Researcher: This site asks a binder to cover exposed leucines and valines while accommodating the acidic and polar groups beside them. The target is a response regulator from Rhizobiaceae, and the design is an 84-residue helical minibinder.

Target sequence: MYSRTVLVVDDEPLIRMLLMEALEDEGFHVLEASNVLEAVVVFGTHDIDALVTDVDMPGPLNGFDLVDLVAKQGRRIAIVVTSGRHLGGDRVLPSSSKFLPKPYLISEVVEALAEVVPIETSLAS

Starting binder: SRRAREKLMRRVDFVKAGFGLIEGEYIERALELFDEIREAIREGDARRVRRAFDELREVGEMMEENGETLMEAARLLREQFEAL

How do they meet?

Modeller: Every structure and change in binding here is a computational prediction, not an observation. Binder Phe14 lies among target Val40, Phe43 and Gly44, while binder Phe19, Ile22, Asn66 and Thr69 surround target Leu37. Binder Lys7 and Arg11 form salt bridges with target Asp47. Each mutant is made from, and compared with, the best binder so far, the incumbent.

Researcher: What does Tyr26 to Phe do in helix 2?

Modeller: It ranks better and becomes the incumbent. The ring still rests on target Gly59 and Pro60, and binder Met62 gains contact with target Pro58 and Gly59. Removing the hydroxyl may let the binder settle closer to this loop.

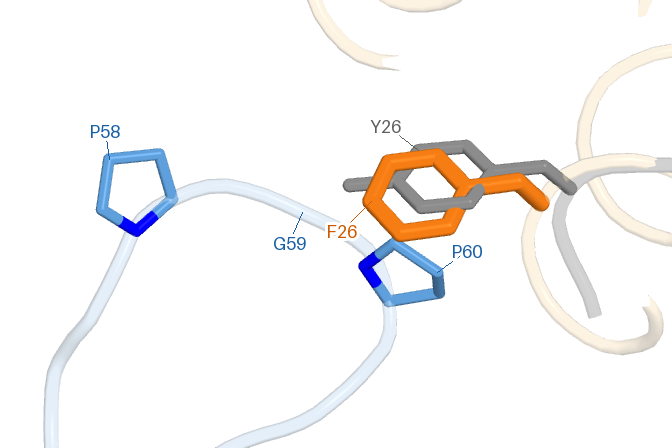
Binder Tyr26 to Phe beside target Pro58, Gly59 and Pro60, with the old side chain gray, the new orange and target residues blue. These views use one predicted model apiece and draw its polar contacts as dashes; the description keeps to bonds found in a majority of the models.

Researcher: And Asn66 to Gln with Leu70 to Met?

Modeller: That mutant ranks worse. Loop residue 66 keeps touching target Leu37, and neither side chain at 70 steadily meets the target. Helix 1 gains contacts, but binder Ile22 loses target Val36 and Val40, suggesting an unfavorable shift in packing.

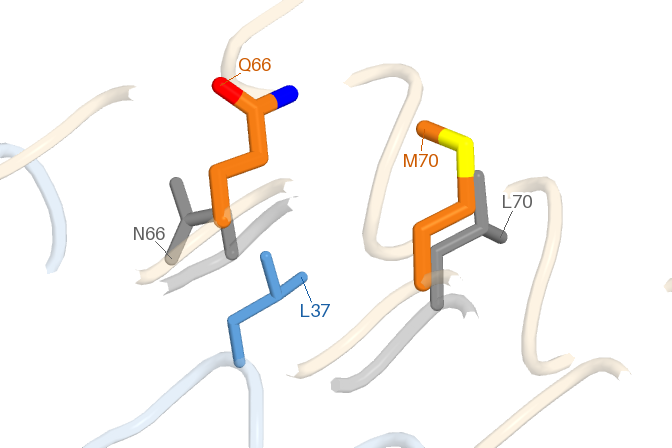
Binder Asn66 to Gln and Leu70 to Met, with target Leu37.

Researcher: What about Ile22 to Trp, in the loop after helix 1?

Modeller: It ranks far worse. Tryptophan retains target Val36, Leu37 and Leu61 but loses Val40, and binder Phe26 leaves target Gly59. The bulky indole probably fits this hydrophobic patch poorly.

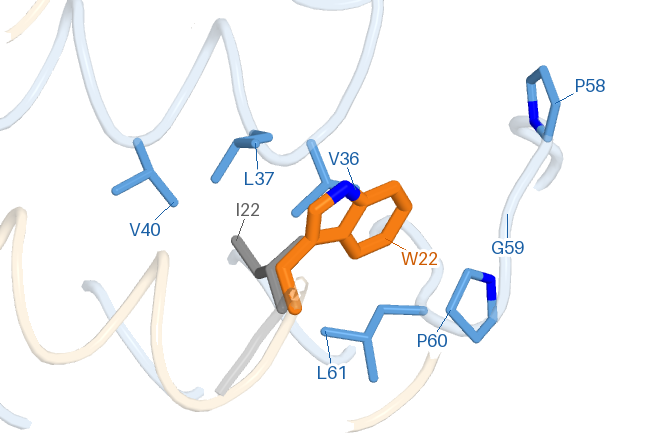
Binder Ile22 to Trp near target Val36, Leu37, Val40 and Leu61.

Researcher: In helix 4, Thr69 to Ala with Gln80 to Asn?

Modeller: The pair ranks far worse. Threonine reaches target Leu37, Glu38 and Val41, whereas alanine reaches only Leu37. The shorter amide at 80 also gives up a hydrogen bond to the backbone of target Thr45. Either loss could contribute.

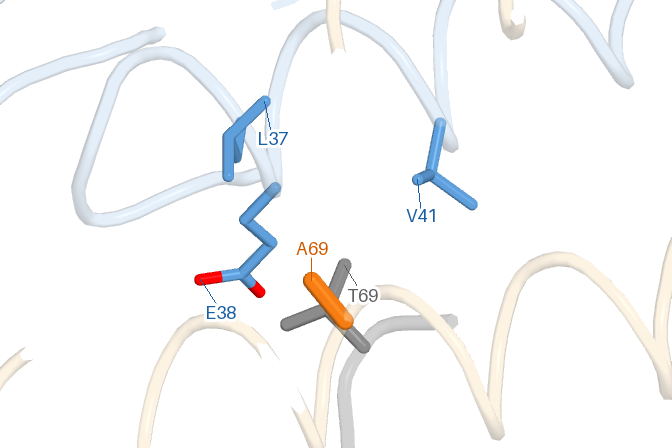
Binder Thr69 to Ala beside target Leu37, Glu38 and Val41.

Researcher: Suppose Thr69 to Ala comes with Ala46 to Glu?

Modeller: Again the ranking is far worse. Binder position 46, in helix 3, has no lasting target contact with either residue. The visible difference is at 69, which lets go of target Glu38 and Val41.

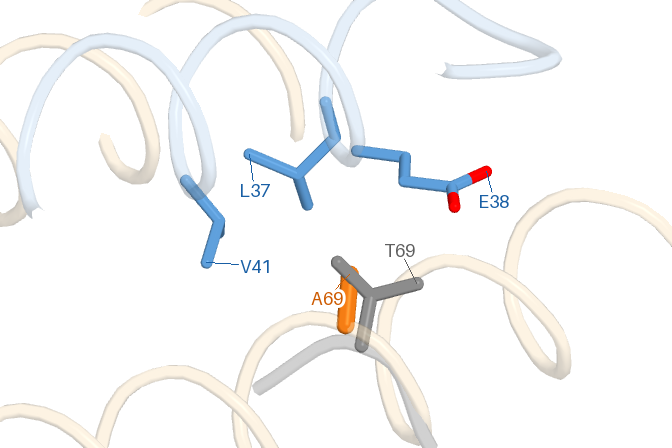
Binder Thr69 to Ala, with target Leu37, Glu38 and Val41.

Researcher: How does Asn66 to Gln fare alone?

Modeller: It ranks worse, so the earlier setback needs no change at 70. Contact with target Leu37 persists, but binder Ile22 again loses target Val36 and Val40, and binder Glu25 loses target Leu61. The extra methylene may displace neighboring packing.

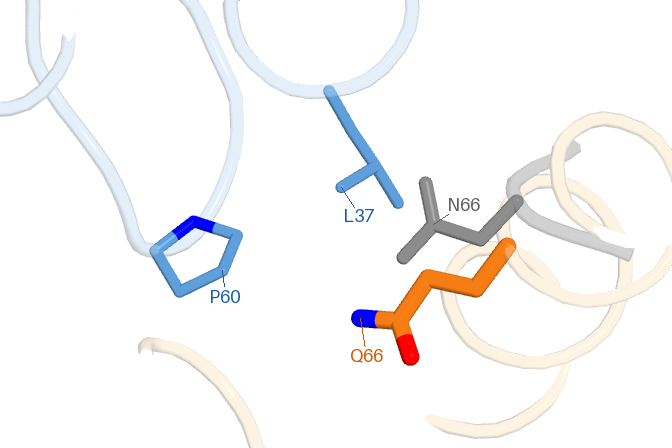
Binder Asn66 to Gln near target Leu37 and Pro60.

Researcher: What about Ile22 to Thr with Phe26 to Tyr?

Modeller: This ranks far worse. Threonine, smaller and more polar, keeps target Leu61 but loses Val36, Leu37 and Val40. Tyrosine holds target Pro60 without Gly59. Thinner coverage is a plausible cause, though the replacements' shares are unknown.

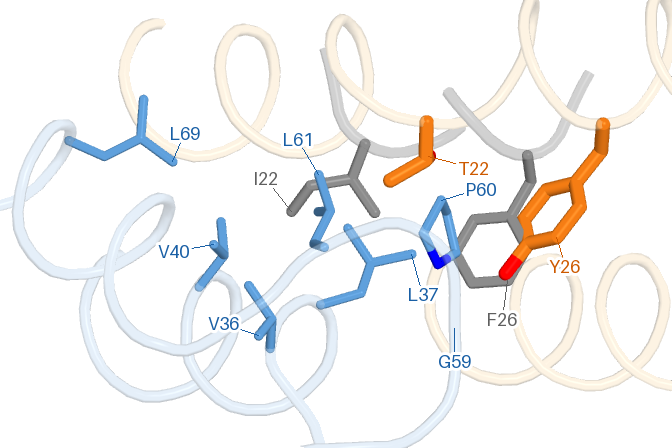
Binder Ile22 to Thr and Phe26 to Tyr near target Leu37, Pro60 and Leu61.

Researcher: And Phe19 to Leu with Glu65 to Leu?

Modeller: Together they rank far worse. Position 19, in helix 1, still meets target Leu37, while loop position 65 loses a glancing contact with target Asn35. Binder Met62 leaves target Gly59. These small changes hardly explain so large a drop.

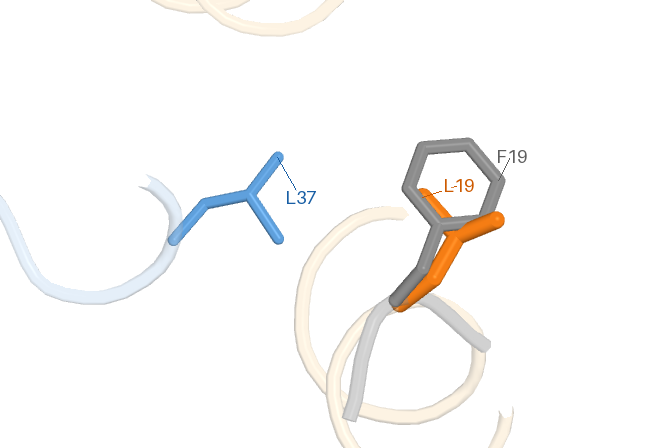
Binder Phe19 to Leu beside target Leu37.

Researcher: What happens with Ile22 to Pro and Phe26 to Leu?

Modeller: The mutant ranks far worse. Proline only grazes target Leu37 and Leu61, where isoleucine sits snugly, and leucine lacks the ring's contacts with target Gly59 and Pro60. Proline may also constrain the binder's loop.

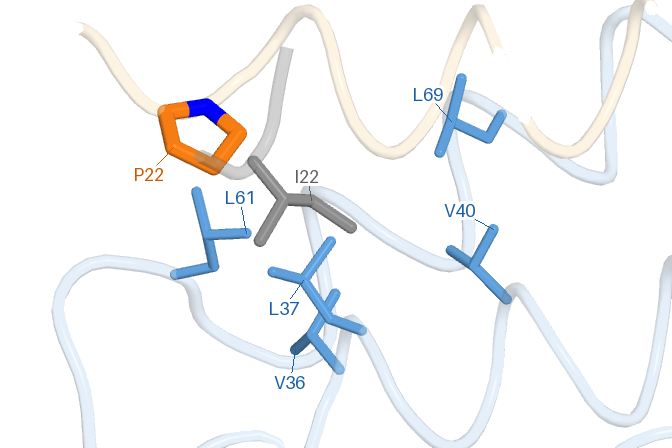
Binder Ile22 to Pro near target Val36, Leu37, Val40 and Leu61.

Researcher: And Thr69 to Ala by itself?

Modeller: It ranks far worse, enough to account for both earlier pairs containing it. Target Glu38 and Val41 slip out of its reach while other contacts stay unchanged. Alanine seems too small for this spot.

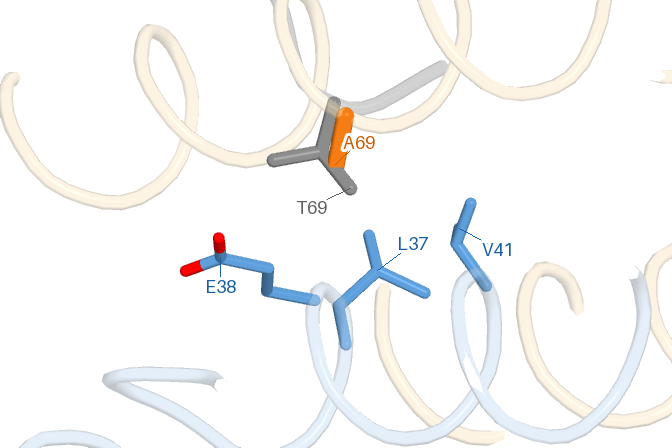
Binder Thr69 to Ala facing target Leu37, Glu38 and Val41.

Researcher: In helix 1, Phe14 to Ser with Phe19 to Lys?

Modeller: That ranks far worse, and the binder cannot be placed reliably. In the incumbent, Phe14 covers target Val40, Phe43, Gly44 and Gln73, and Phe19 covers target Leu37. Polar replacements presumably remove much of that hydrophobic burial.

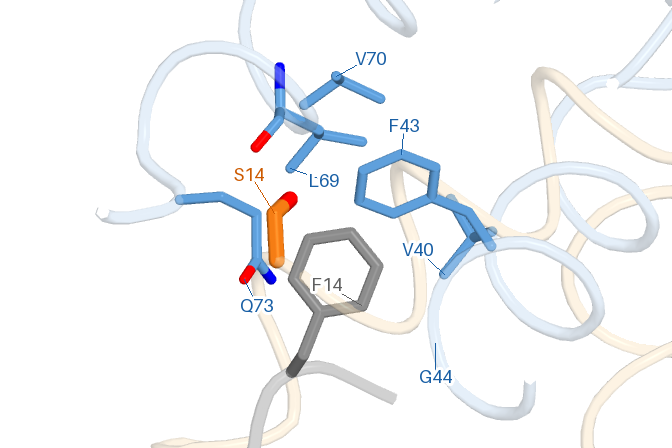
Binder Phe14 to Ser, laid onto the incumbent's pose, near target Val40, Phe43 and Gly44.

Researcher: What of Thr69 to Ile with Ala73 to Ile?

Modeller: They rank far worse. Binder Ile69 keeps only target Leu37, and position 73 still meets target Val41. Binder Arg11 loses its hydrogen bond to the backbone of target Thr45, so added bulk on helix 4 may push helix 1 out of place.

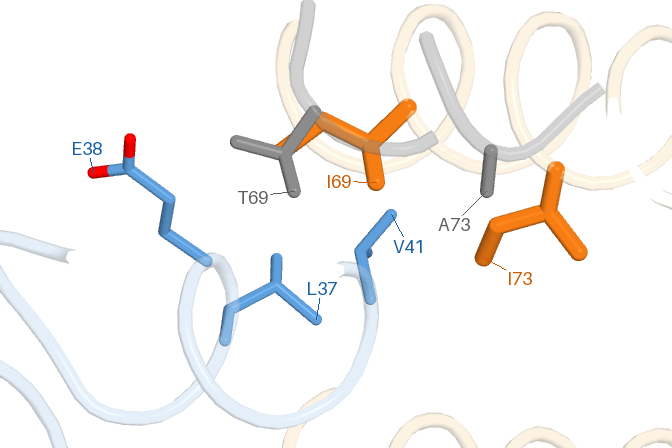
Binder Thr69 to Ile and Ala73 to Ile, with target Leu37, Glu38 and Val41.

Researcher: And Lys7 to Glu with Phe26 to Tyr?

Modeller: This combination ranks far worse. The salt bridge from helix 1 to target Asp47 gives way to neighboring negative charges, which probably repel. Tyrosine also loses target Gly59, so the charge reversal is not isolated.

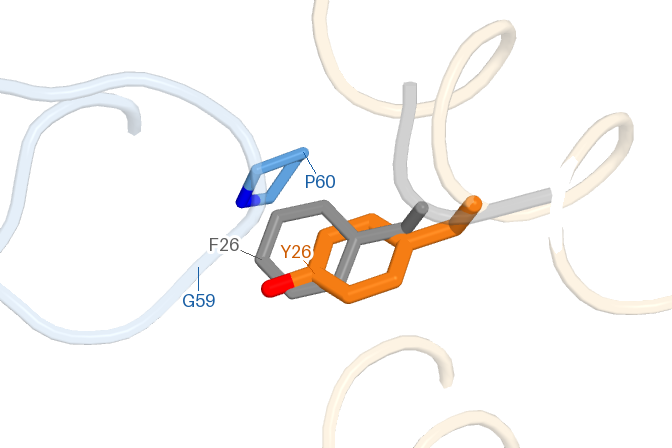
Binder Phe26 to Tyr beside target Gly59 and Pro60.

Researcher: How about Leu21 to Pro with Glu65 to Gln?

Modeller: It ranks far worse. Position 21 loses its contact with target Leu69, while glutamine brushes target Asn35 much as glutamate does. Proline, which can disrupt helix 1, is the likelier cause, though that is an inference.

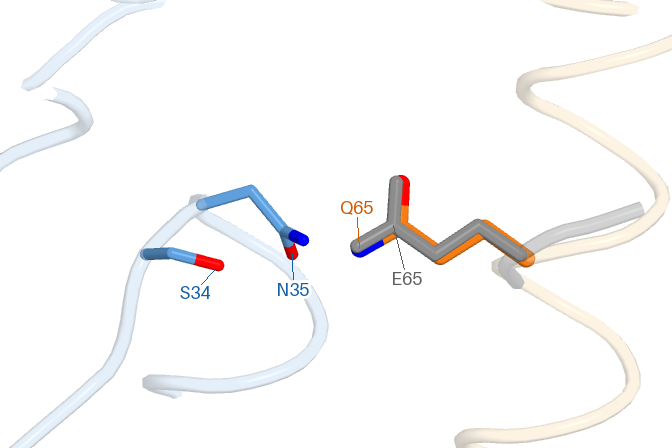
Binder Glu65 to Gln near target Ser34 and Asn35.

Researcher: Asn66 to Leu with Leu76 to Val?

Modeller: The result ranks far worse. Valine, in helix 4, preserves contact with target Thr45, but leucine at 66 only skims target Leu37. Binder Ile22 loses target Val36 and Val40, echoing the shift with glutamine at 66.

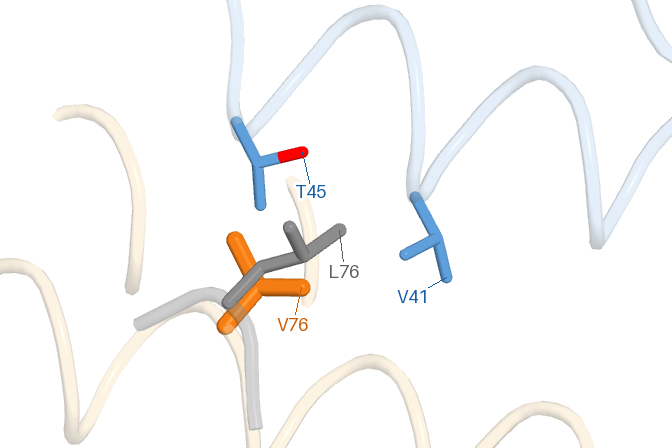
Binder Leu76 to Val beside target Val41 and Thr45.

Researcher: What follows from Phe19 to Asp with Ala73 to Val?

Modeller: A far worse ranking, with no dependable arrangement of the complex. The original residues touch target Leu37 and Val41 respectively. A carboxylate against leucine would be costly to bury, and valine may crowd its neighbors.

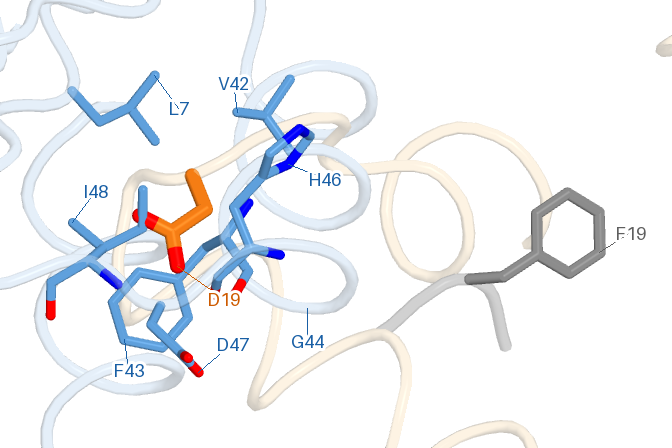
Binder Phe19 to Asp, laid onto the incumbent's pose, with target Phe43, Gly44 and Asp47.

Researcher: And Ile22 to Lys with Phe26 to His?

Modeller: This mutant ranks better, and both replacements enter the incumbent. Lysine keeps target Leu37 and Leu61, perhaps through its methylene chain, but loses Val36 and Val40. Histidine makes no stable target contact. Binder Phe14 gains target Val70, and binder Leu21 gains target Leu61. Those gains also occur in mutants that rank worse, so the contacts leave this improvement unexplained.

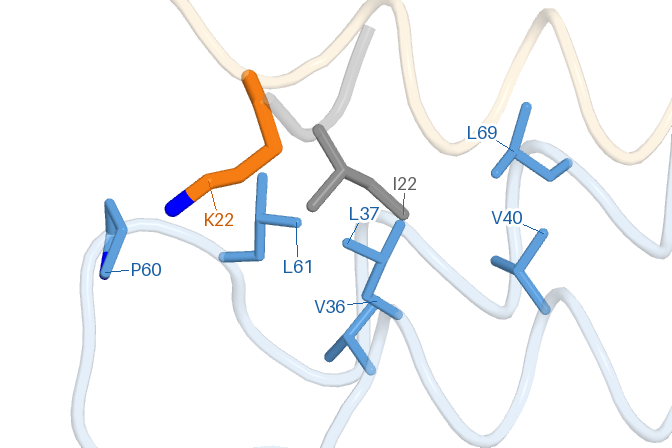
Binder Ile22 to Lys near target Val36, Leu37, Val40 and Leu61.

Researcher: What about Arg42 to Glu with Asn66 to Ile?

Modeller: It ranks far worse, and the incumbent stands. Position 42, in helix 2, has no persistent target contact either way. Isoleucine still meets target Leu37, and binder His26 gains target Pro60. The contacts offer no clear cause.

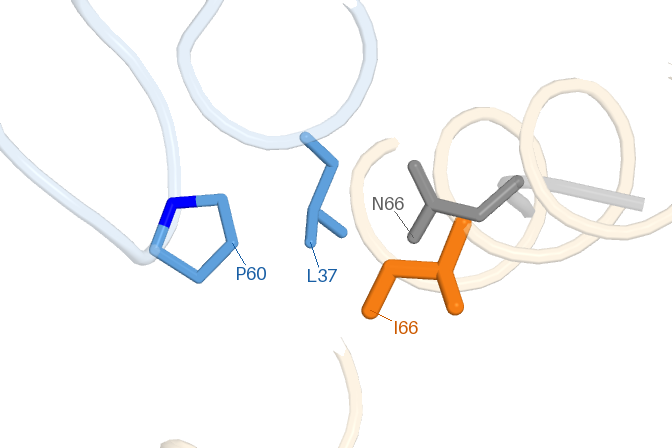
Binder Asn66 to Ile near target Leu37 and Pro60.

Researcher: Which design is best overall?

Modeller: The one carrying Lys22 and His26, reached by way of Phe26. It ranks far better than the start, with a confidently predicted interface.

Final binder: SRRAREKLMRRVDFVKAGFGLKEGEHIERALELFDEIREAIREGDARRVRRAFDELREVGEMMEENGETLMEAARLLREQFEAL

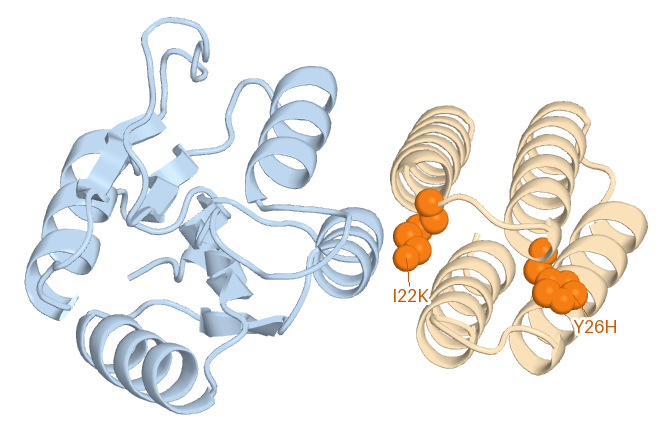
The final complex, with the target pale blue, the binder pale orange, and binder Lys22 and His26 as orange spheres.

Researcher: So what does this target want from a binder?

Modeller: The predictions favor hydrophobic coverage from helix 1: binder Phe14 over target Val40 and Phe43, binder Phe19 against target Leu37, and binder Leu21 against target Leu61 and Leu69. At the polar edge, they favor keeping positive Lys7 and Arg11 beside target Asp47, and binder Gln80 within reach of the target Thr45 backbone. That evidence comes from contacts and paired replacements.

Single replacements support keeping compact polar residues at binder 66 and 69, with Asn preferred to Gln and Thr to Ala. Thr69 touches only target Leu37 in the final design, however, so reach may not be its whole role. Phe outranks Tyr at binder 26 alongside Ile22, while Lys22 and His26 are favored as a pair, with neither earning separate credit.

The predictions argue against Trp at binder 22 and, less directly, against proline at 21 or 22, polar residues at 14 and 19, a negative charge at 7, and extra hydrophobic bulk at 66, 69 and 73.